Let us begin with the surface our binder covers on a DUF2442 domain-containing protein from Coriobacteriia. It spans strands, loops and helices, mixing aspartates and asparagines with aliphatic and aromatic side chains.

The target: MFIKDGIAYAGEPVSGVKVIDAKVVNDLSMLVTFSTGETRLFDAAYLTKLPAFESLANRSVFDAFKIDRGVVTWNDGDIDVAPQEMYVKSFKYETVA

Our starting antibody Fv: VH: QVQLVQSGAEVKKPGASVKVSCKASGYTSTFYYMNWMRQAPGQGLEWMGWIFSPSGYTTYADKFQGRVTFTLDTSISTAYMELSRLRSDDTAVYYCARLDILIPGRPFEYWGQGTLVTVSS VL: DVVMTQSPLSLPVTLGQPASISCRSSQSLLSKNGKTQLHWYLQKPGQSPQLLIYLASNRASGVPDRFSGSGSGTDFTLKISRVEAEDVGVYYCMQTIMIQATFGQGTKLEIK

The structures and binding effects that follow are model predictions, and experiments might tell a different story. Numbering runs sequentially along each chain; binder residues are labelled heavy or light, and the rest belong to the target.

At the outset, the heavy chain covers target N26, D27, L41, D43 and F91, while the light chain lies mainly along A57 to A64. We compare each candidate with the incumbent, the best design so far.

## Candidate 1: heavy Y33R/W50M

Heavy Y33R/W50M is flagged for a large predicted gain in affinity. In CDR-H1, heavy Y33 hydrogen-bonds to target S29 and D43; the arginine instead forms salt bridges with D27 and D43. In CDR-H2, heavy W50 rests against target D27, whereas the methionine only grazes A45. Heavy I101 also picks up contact with target S29.

A positive charge between these carboxylates is an attractive explanation, but the mutations arrive together, so this comparison cannot divide the credit. We carry both forward.

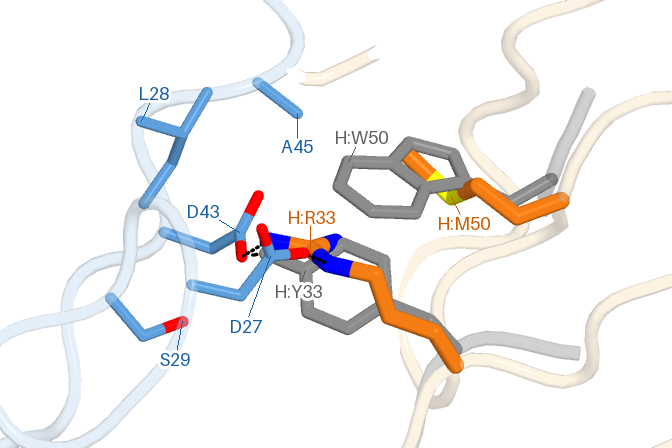
Heavy Y33R/W50M near target D27, S29, D43 and A45, with old side chains in gray, new ones in orange and target residues in blue. Here and below, any dashes link polar atoms that lie close in one sampled model; some don't hold up in repeat predictions, and the text doesn't count them.

## Candidate 2: heavy I101N

In the heavy I101N mutant, predicted binding is preserved. The CDR-H3 isoleucine lies against target S29 and L41, while the asparagine finds no lasting partner. Heavy Y57 and L99 lose contacts too, but heavy R33 now bonds to target S29 and heavy F52 reaches L41, which may compensate. The incumbent stays.

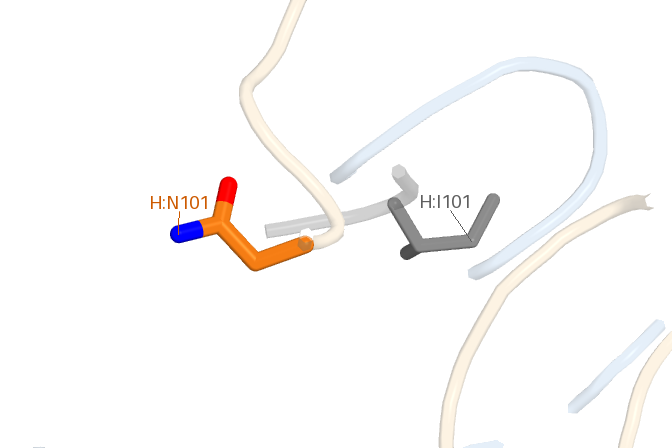
Heavy I101N, with the old binder laid onto the new pose and no target residue near enough to draw.

## Candidate 3: heavy R106S

The modelled interaction of the heavy R106S variant gains strength over the incumbent. This CDR-H3 arginine has no consistent contact with the target. With serine there, the backbone hydrogen-bonds to target N26, although heavy L99 slips off D27. Since the new bond uses the main chain, the smaller residue may simply let the loop settle against the target. We keep the serine.

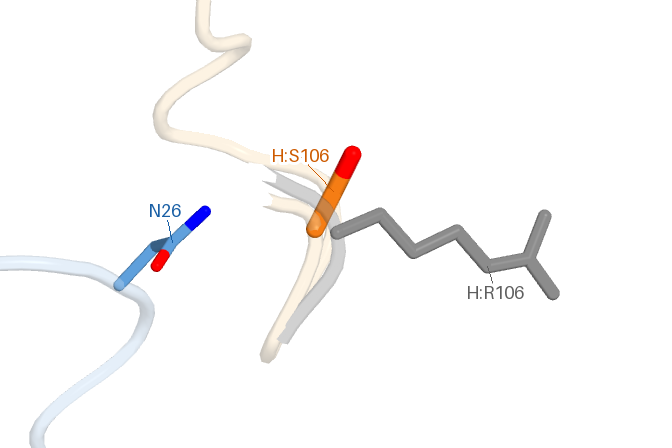
Heavy R106S beside target N26.

## Candidate 4: heavy S55G

The heavy S55G variant is expected to keep the incumbent's affinity. Serine in CDR-H2 leans on target F91, and glycine hardly reaches it. Heavy F52 gains contact with that ring and with target L41, perhaps making up the difference. The glycine is not carried forward.

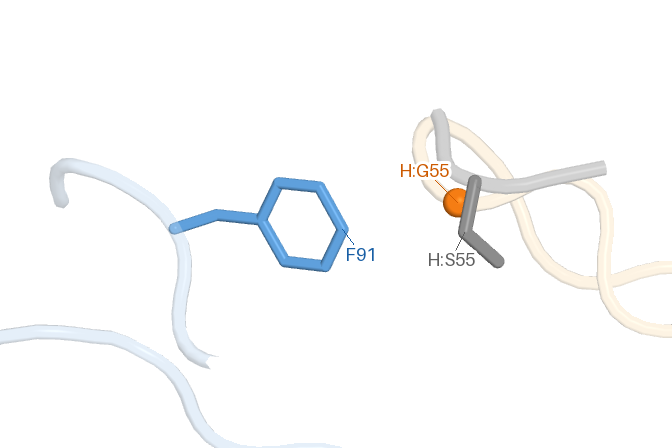
Heavy S55G beside target F91.

## Candidate 5: light L30I/N33V

For light L30I/N33V, the prediction flags little change in affinity. In CDR-L1, leucine and isoleucine alike just brush target S60, and valine sits against D63 as the asparagine does. Similar contacts fit the similar outcome, and the incumbent holds.

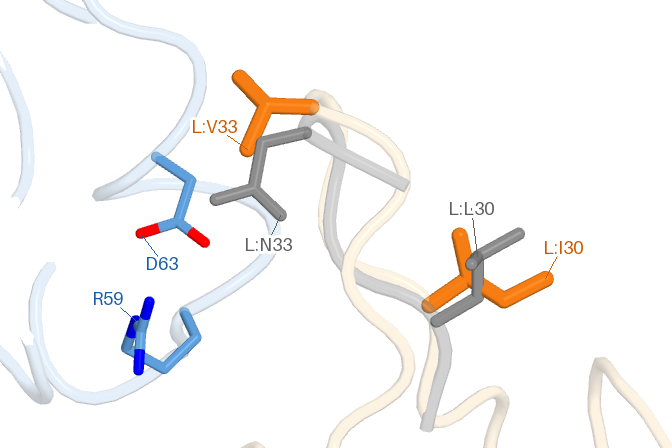
Light L30I/N33V with target R59 and D63.

## Candidate 6: heavy R33V

With heavy R33V, computed binding is greatly diminished. Valine still touches target D27, but the salt bridges to D27 and D43 disappear, as does the bond from heavy S106 to target N26. New contacts from heavy F52 and S55 do not rescue it. A short, neutral side chain appears poorly suited to this acidic patch, and we retain arginine.

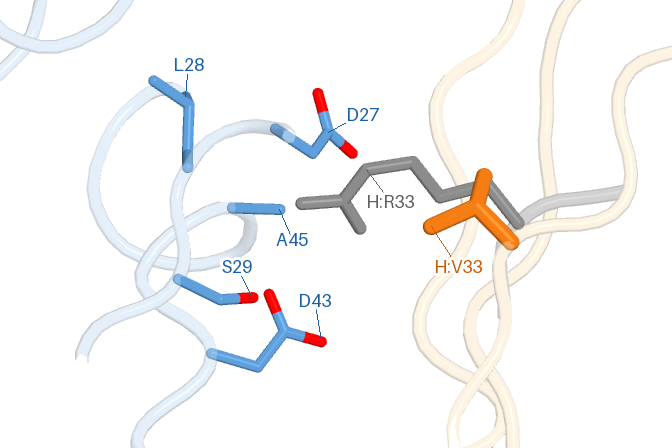
Heavy R33V among target D27, S29, D43 and A45.

## Candidate 7: heavy G105K

The predicted interaction of the heavy G105K variant is far weaker than the incumbent's. Glycine in CDR-H3 skims target V25 and N26; lysine makes no stable contact. Next door, heavy S106 loses its backbone bond to N26, although heavy I101 gains one. Glycine permits tight approaches and backbone angles that other residues resist, so lysine may force the loop into a less favorable shape. Glycine stays.

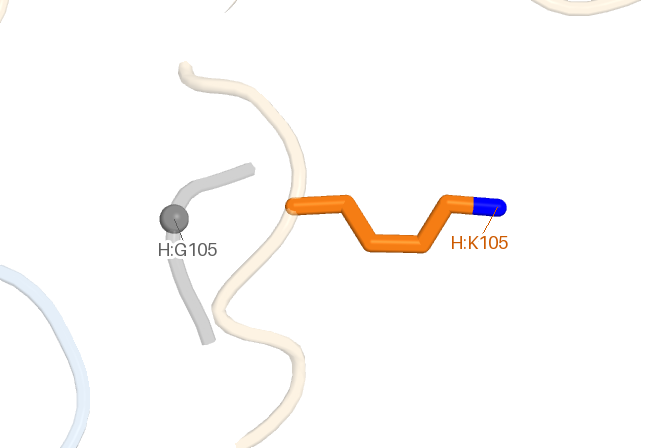
Heavy G105K, with the old binder overlaid on the new pose and no target residue within drawing range.

## Candidate 8: heavy R33Y

The heavy R33Y variant is expected to lose a great deal of affinity. Tyrosine touches target D27 and D43 and hydrogen-bonds to S29 and D43, but it cannot form arginine's salt bridges.

Notice that heavy M50 is still present, so we now see the arginine's contribution separately. Both a small neutral residue and a large, hydrogen-bonding one fall well short, suggesting that charge is what matters here. The incumbent stands.

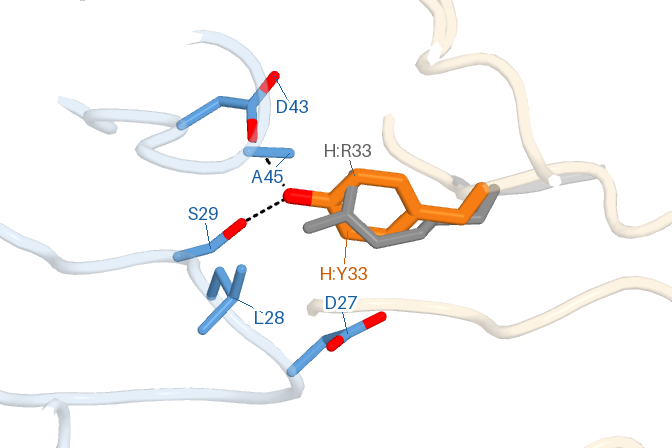
Heavy R33Y with target D27, S29 and D43.

## Candidate 9: light I99V

Light I99V is flagged as roughly neutral for predicted affinity. The shorter CDR-L3 side chain gives up target A45 but still nestles against L28 and A57, and the hydrogen bond between its backbone and that of A57 survives. Those contacts seem sufficient, but with no gain we stay with isoleucine.

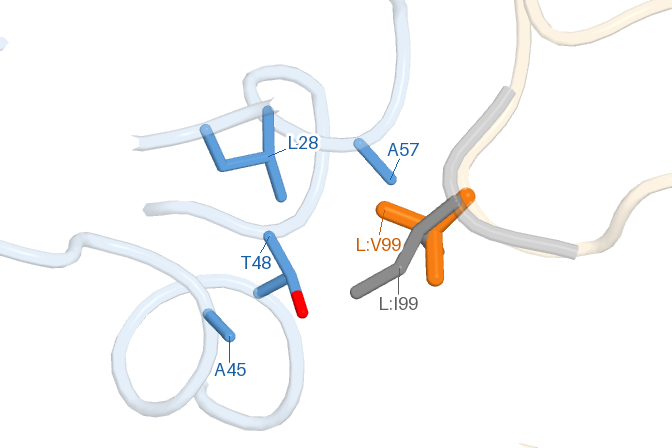
Light I99V among target L28, A45, T48 and A57.

## Candidate 10: heavy L102M

The heavy L102M mutant preserves modelled binding. Leucine and methionine both lie against target Y93 from CDR-H3, and the aromatic ring apparently accepts either hydrophobic partner. Leucine remains.

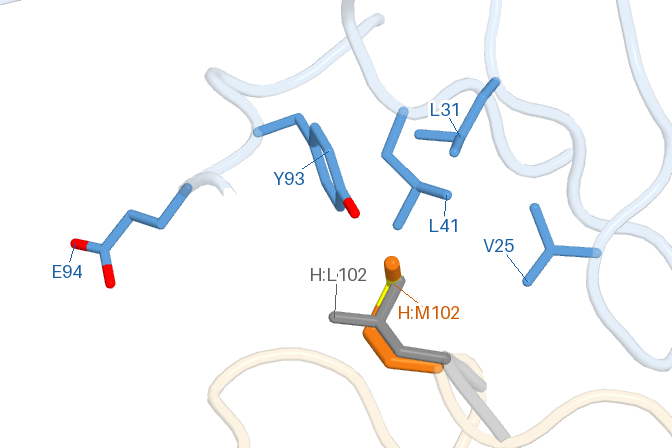
Heavy L102M near target V25, L41 and Y93.

## Candidate 11: heavy D100R

With heavy D100R, the computed interaction loses strength against the incumbent. The aspartate's backbone hydrogen-bonds to target N26; arginine loses that bond and only glances off target A97. Its neighbor, heavy I101, comes away from target S29 and L41, while heavy R33, F52 and S55 add contacts.

Candidate 2 tolerates a similar loss at heavy I101, so that is unlikely to be the whole explanation. The longer, oppositely charged side chain may disturb how CDR-H3 sits more broadly. We keep aspartate.

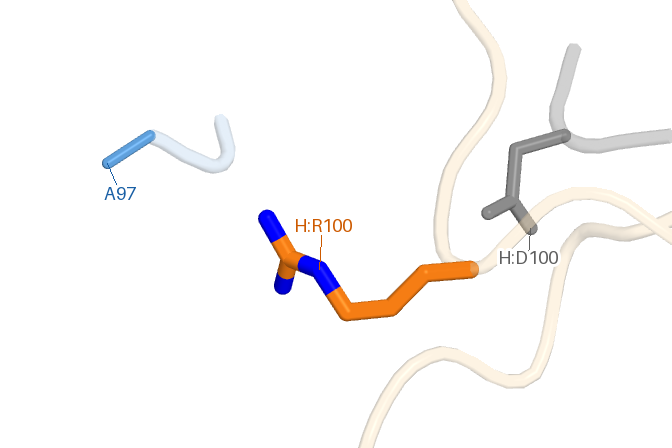
Heavy D100R near target A97, with the old binder laid onto the new pose.

## Candidate 12: light M98I

The light M98I variant is predicted to lose affinity. Methionine in CDR-L3 stretches across target A57 and N58, while isoleucine reaches only N58, and light I99 loses target A45. Since candidate 9 gives up A45 without evident cost, the likelier cause is that a shorter, branched side chain fits less well over A57. Methionine stays.

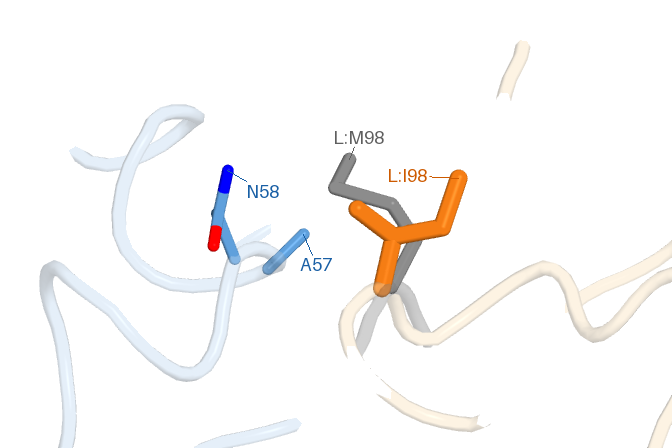
Light M98I beside target A57 and N58.

## Candidate 13: heavy F52N

The flag on heavy F52N is for essentially unchanged computed affinity. Phenylalanine in CDR-H2 rests on target D43; asparagine keeps that contact and adds a hydrogen bond, and heavy S55 bonds to D43 as well. Meanwhile, heavy D100 loses its backbone bond to target N26, and heavy I101 leaves S29. Gains and losses may cancel, and the incumbent remains.

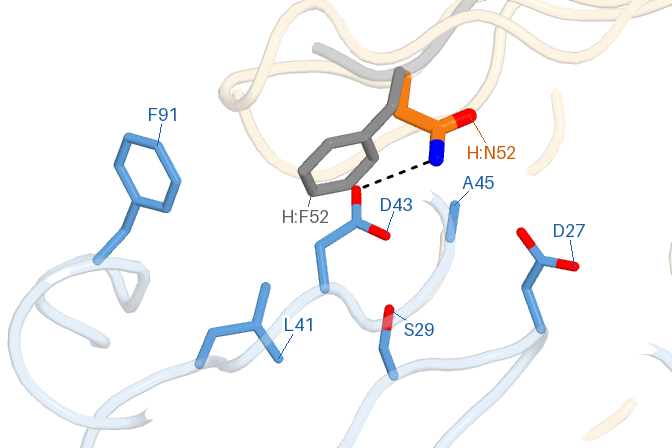
Heavy F52N among target D27, L41, D43 and F91.

## Candidate 14: light S31Y

In the light S31Y mutant, predicted binding is maintained. The CDR-L1 serine hydrogen-bonds to target D63. Tyrosine trades that bond for broader contact across R59, S60 and D63, while light I97 loses its packing against R59. The exchange looks about even, so we keep serine.

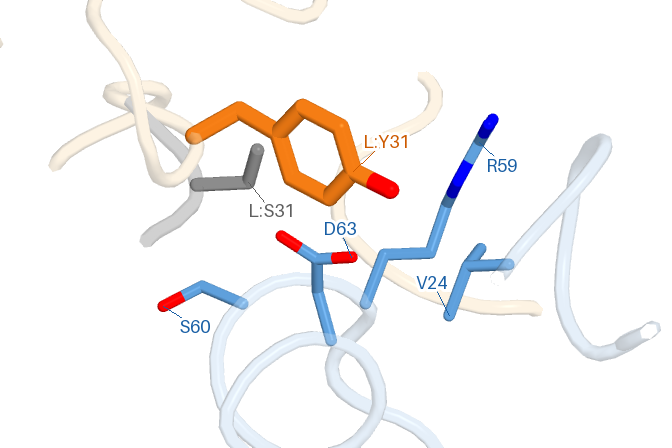
Light S31Y with target R59, S60 and D63.

## Candidate 15: heavy I103R/light Q27F

The modelled interaction of heavy I103R/light Q27F keeps the strength of the incumbent. Heavy position 103 in CDR-H3 bonds to target N26 through its backbone with either side chain. In CDR-L1, phenylalanine settles against target N58, which glutamine scarcely reaches. Nearby light-chain contacts with target R59, S60 and D63 reshuffle without apparent benefit, and neither mutation goes forward.

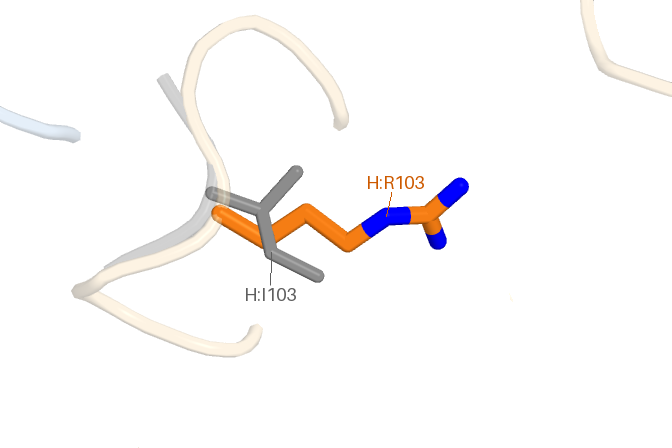
Heavy I103R, with no target residue close enough to be drawn.

## Candidate 16: light A101R

The light A101R variant is expected to gain affinity. Alanine in CDR-L3 has no persistent target contact, whereas arginine reaches D27 and forms a salt bridge. Heavy L99 also regains its contact with D27. That target aspartate now meets a positive charge from each chain, which plausibly explains the gain. We adopt the mutation.

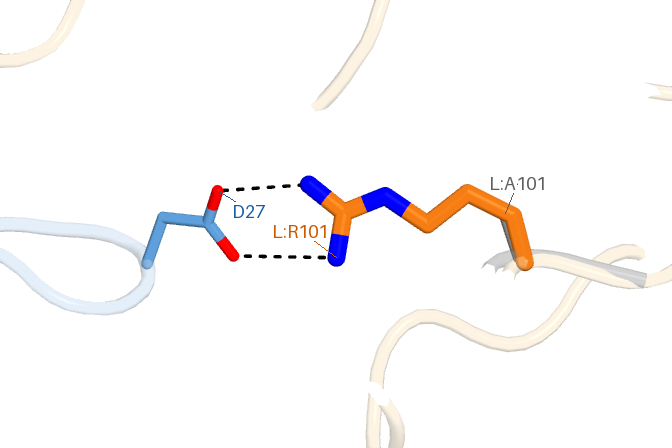
Light A101R beside target D27.

## What this target wants

Candidate 16 is the best design overall, combining heavy Y33R/W50M/R106S with light A101R. Its interface is modelled with confidence, and its predicted binding is far better than the starting design's.

Its sequence: VH: QVQLVQSGAEVKKPGASVKVSCKASGYTSTFYRMNWMRQAPGQGLEWMGMIFSPSGYTTYADKFQGRVTFTLDTSISTAYMELSRLRSDDTAVYYCARLDILIPGSPFEYWGQGTLVTVSS VL: DVVMTQSPLSLPVTLGQPASISCRSSQSLLSKNGKTQLHWYLQKPGQSPQLLIYLASNRASGVPDRFSGSGSGTDFTLKISRVEAEDVGVYYCMQTIMIQRTFGQGTKLEIK

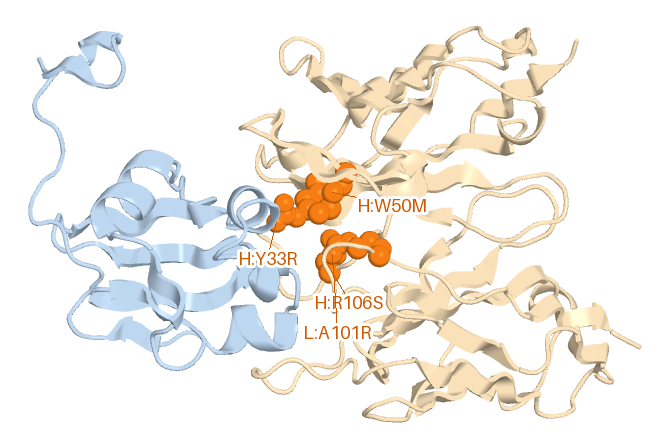
The whole final complex, with the target in pale blue, the binder in pale orange and side chains that differ from the start as orange spheres.

Above all, the predictions favor positive charge placed at the target's acidic patch: arginine at heavy 33 for D27 and D43, and at light 101 for D27. Heavy M50 accompanies them but is never tested alone.

Along target N26, they favor a CDR-H3 that can offer its backbone, with aspartate at heavy 100, glycine at heavy 105 and serine at heavy 106. Around this polar center, the modelled interface uses hydrophobic packing: flexible methionine at light 98 over target A57 and N58, isoleucine or valine at light 99 against L28 and A57, and leucine or methionine at heavy 102 against Y93. The substitutions tried in CDR-L1 and at heavy 52, 55, 101 and 103 make little predicted difference.

The predictions argue against neutral replacements at heavy 33, isoleucine at light 98, and long basic side chains at heavy 100, 105 or 106. In this series, added positive charge appears to help only where it can reach a target carboxylate.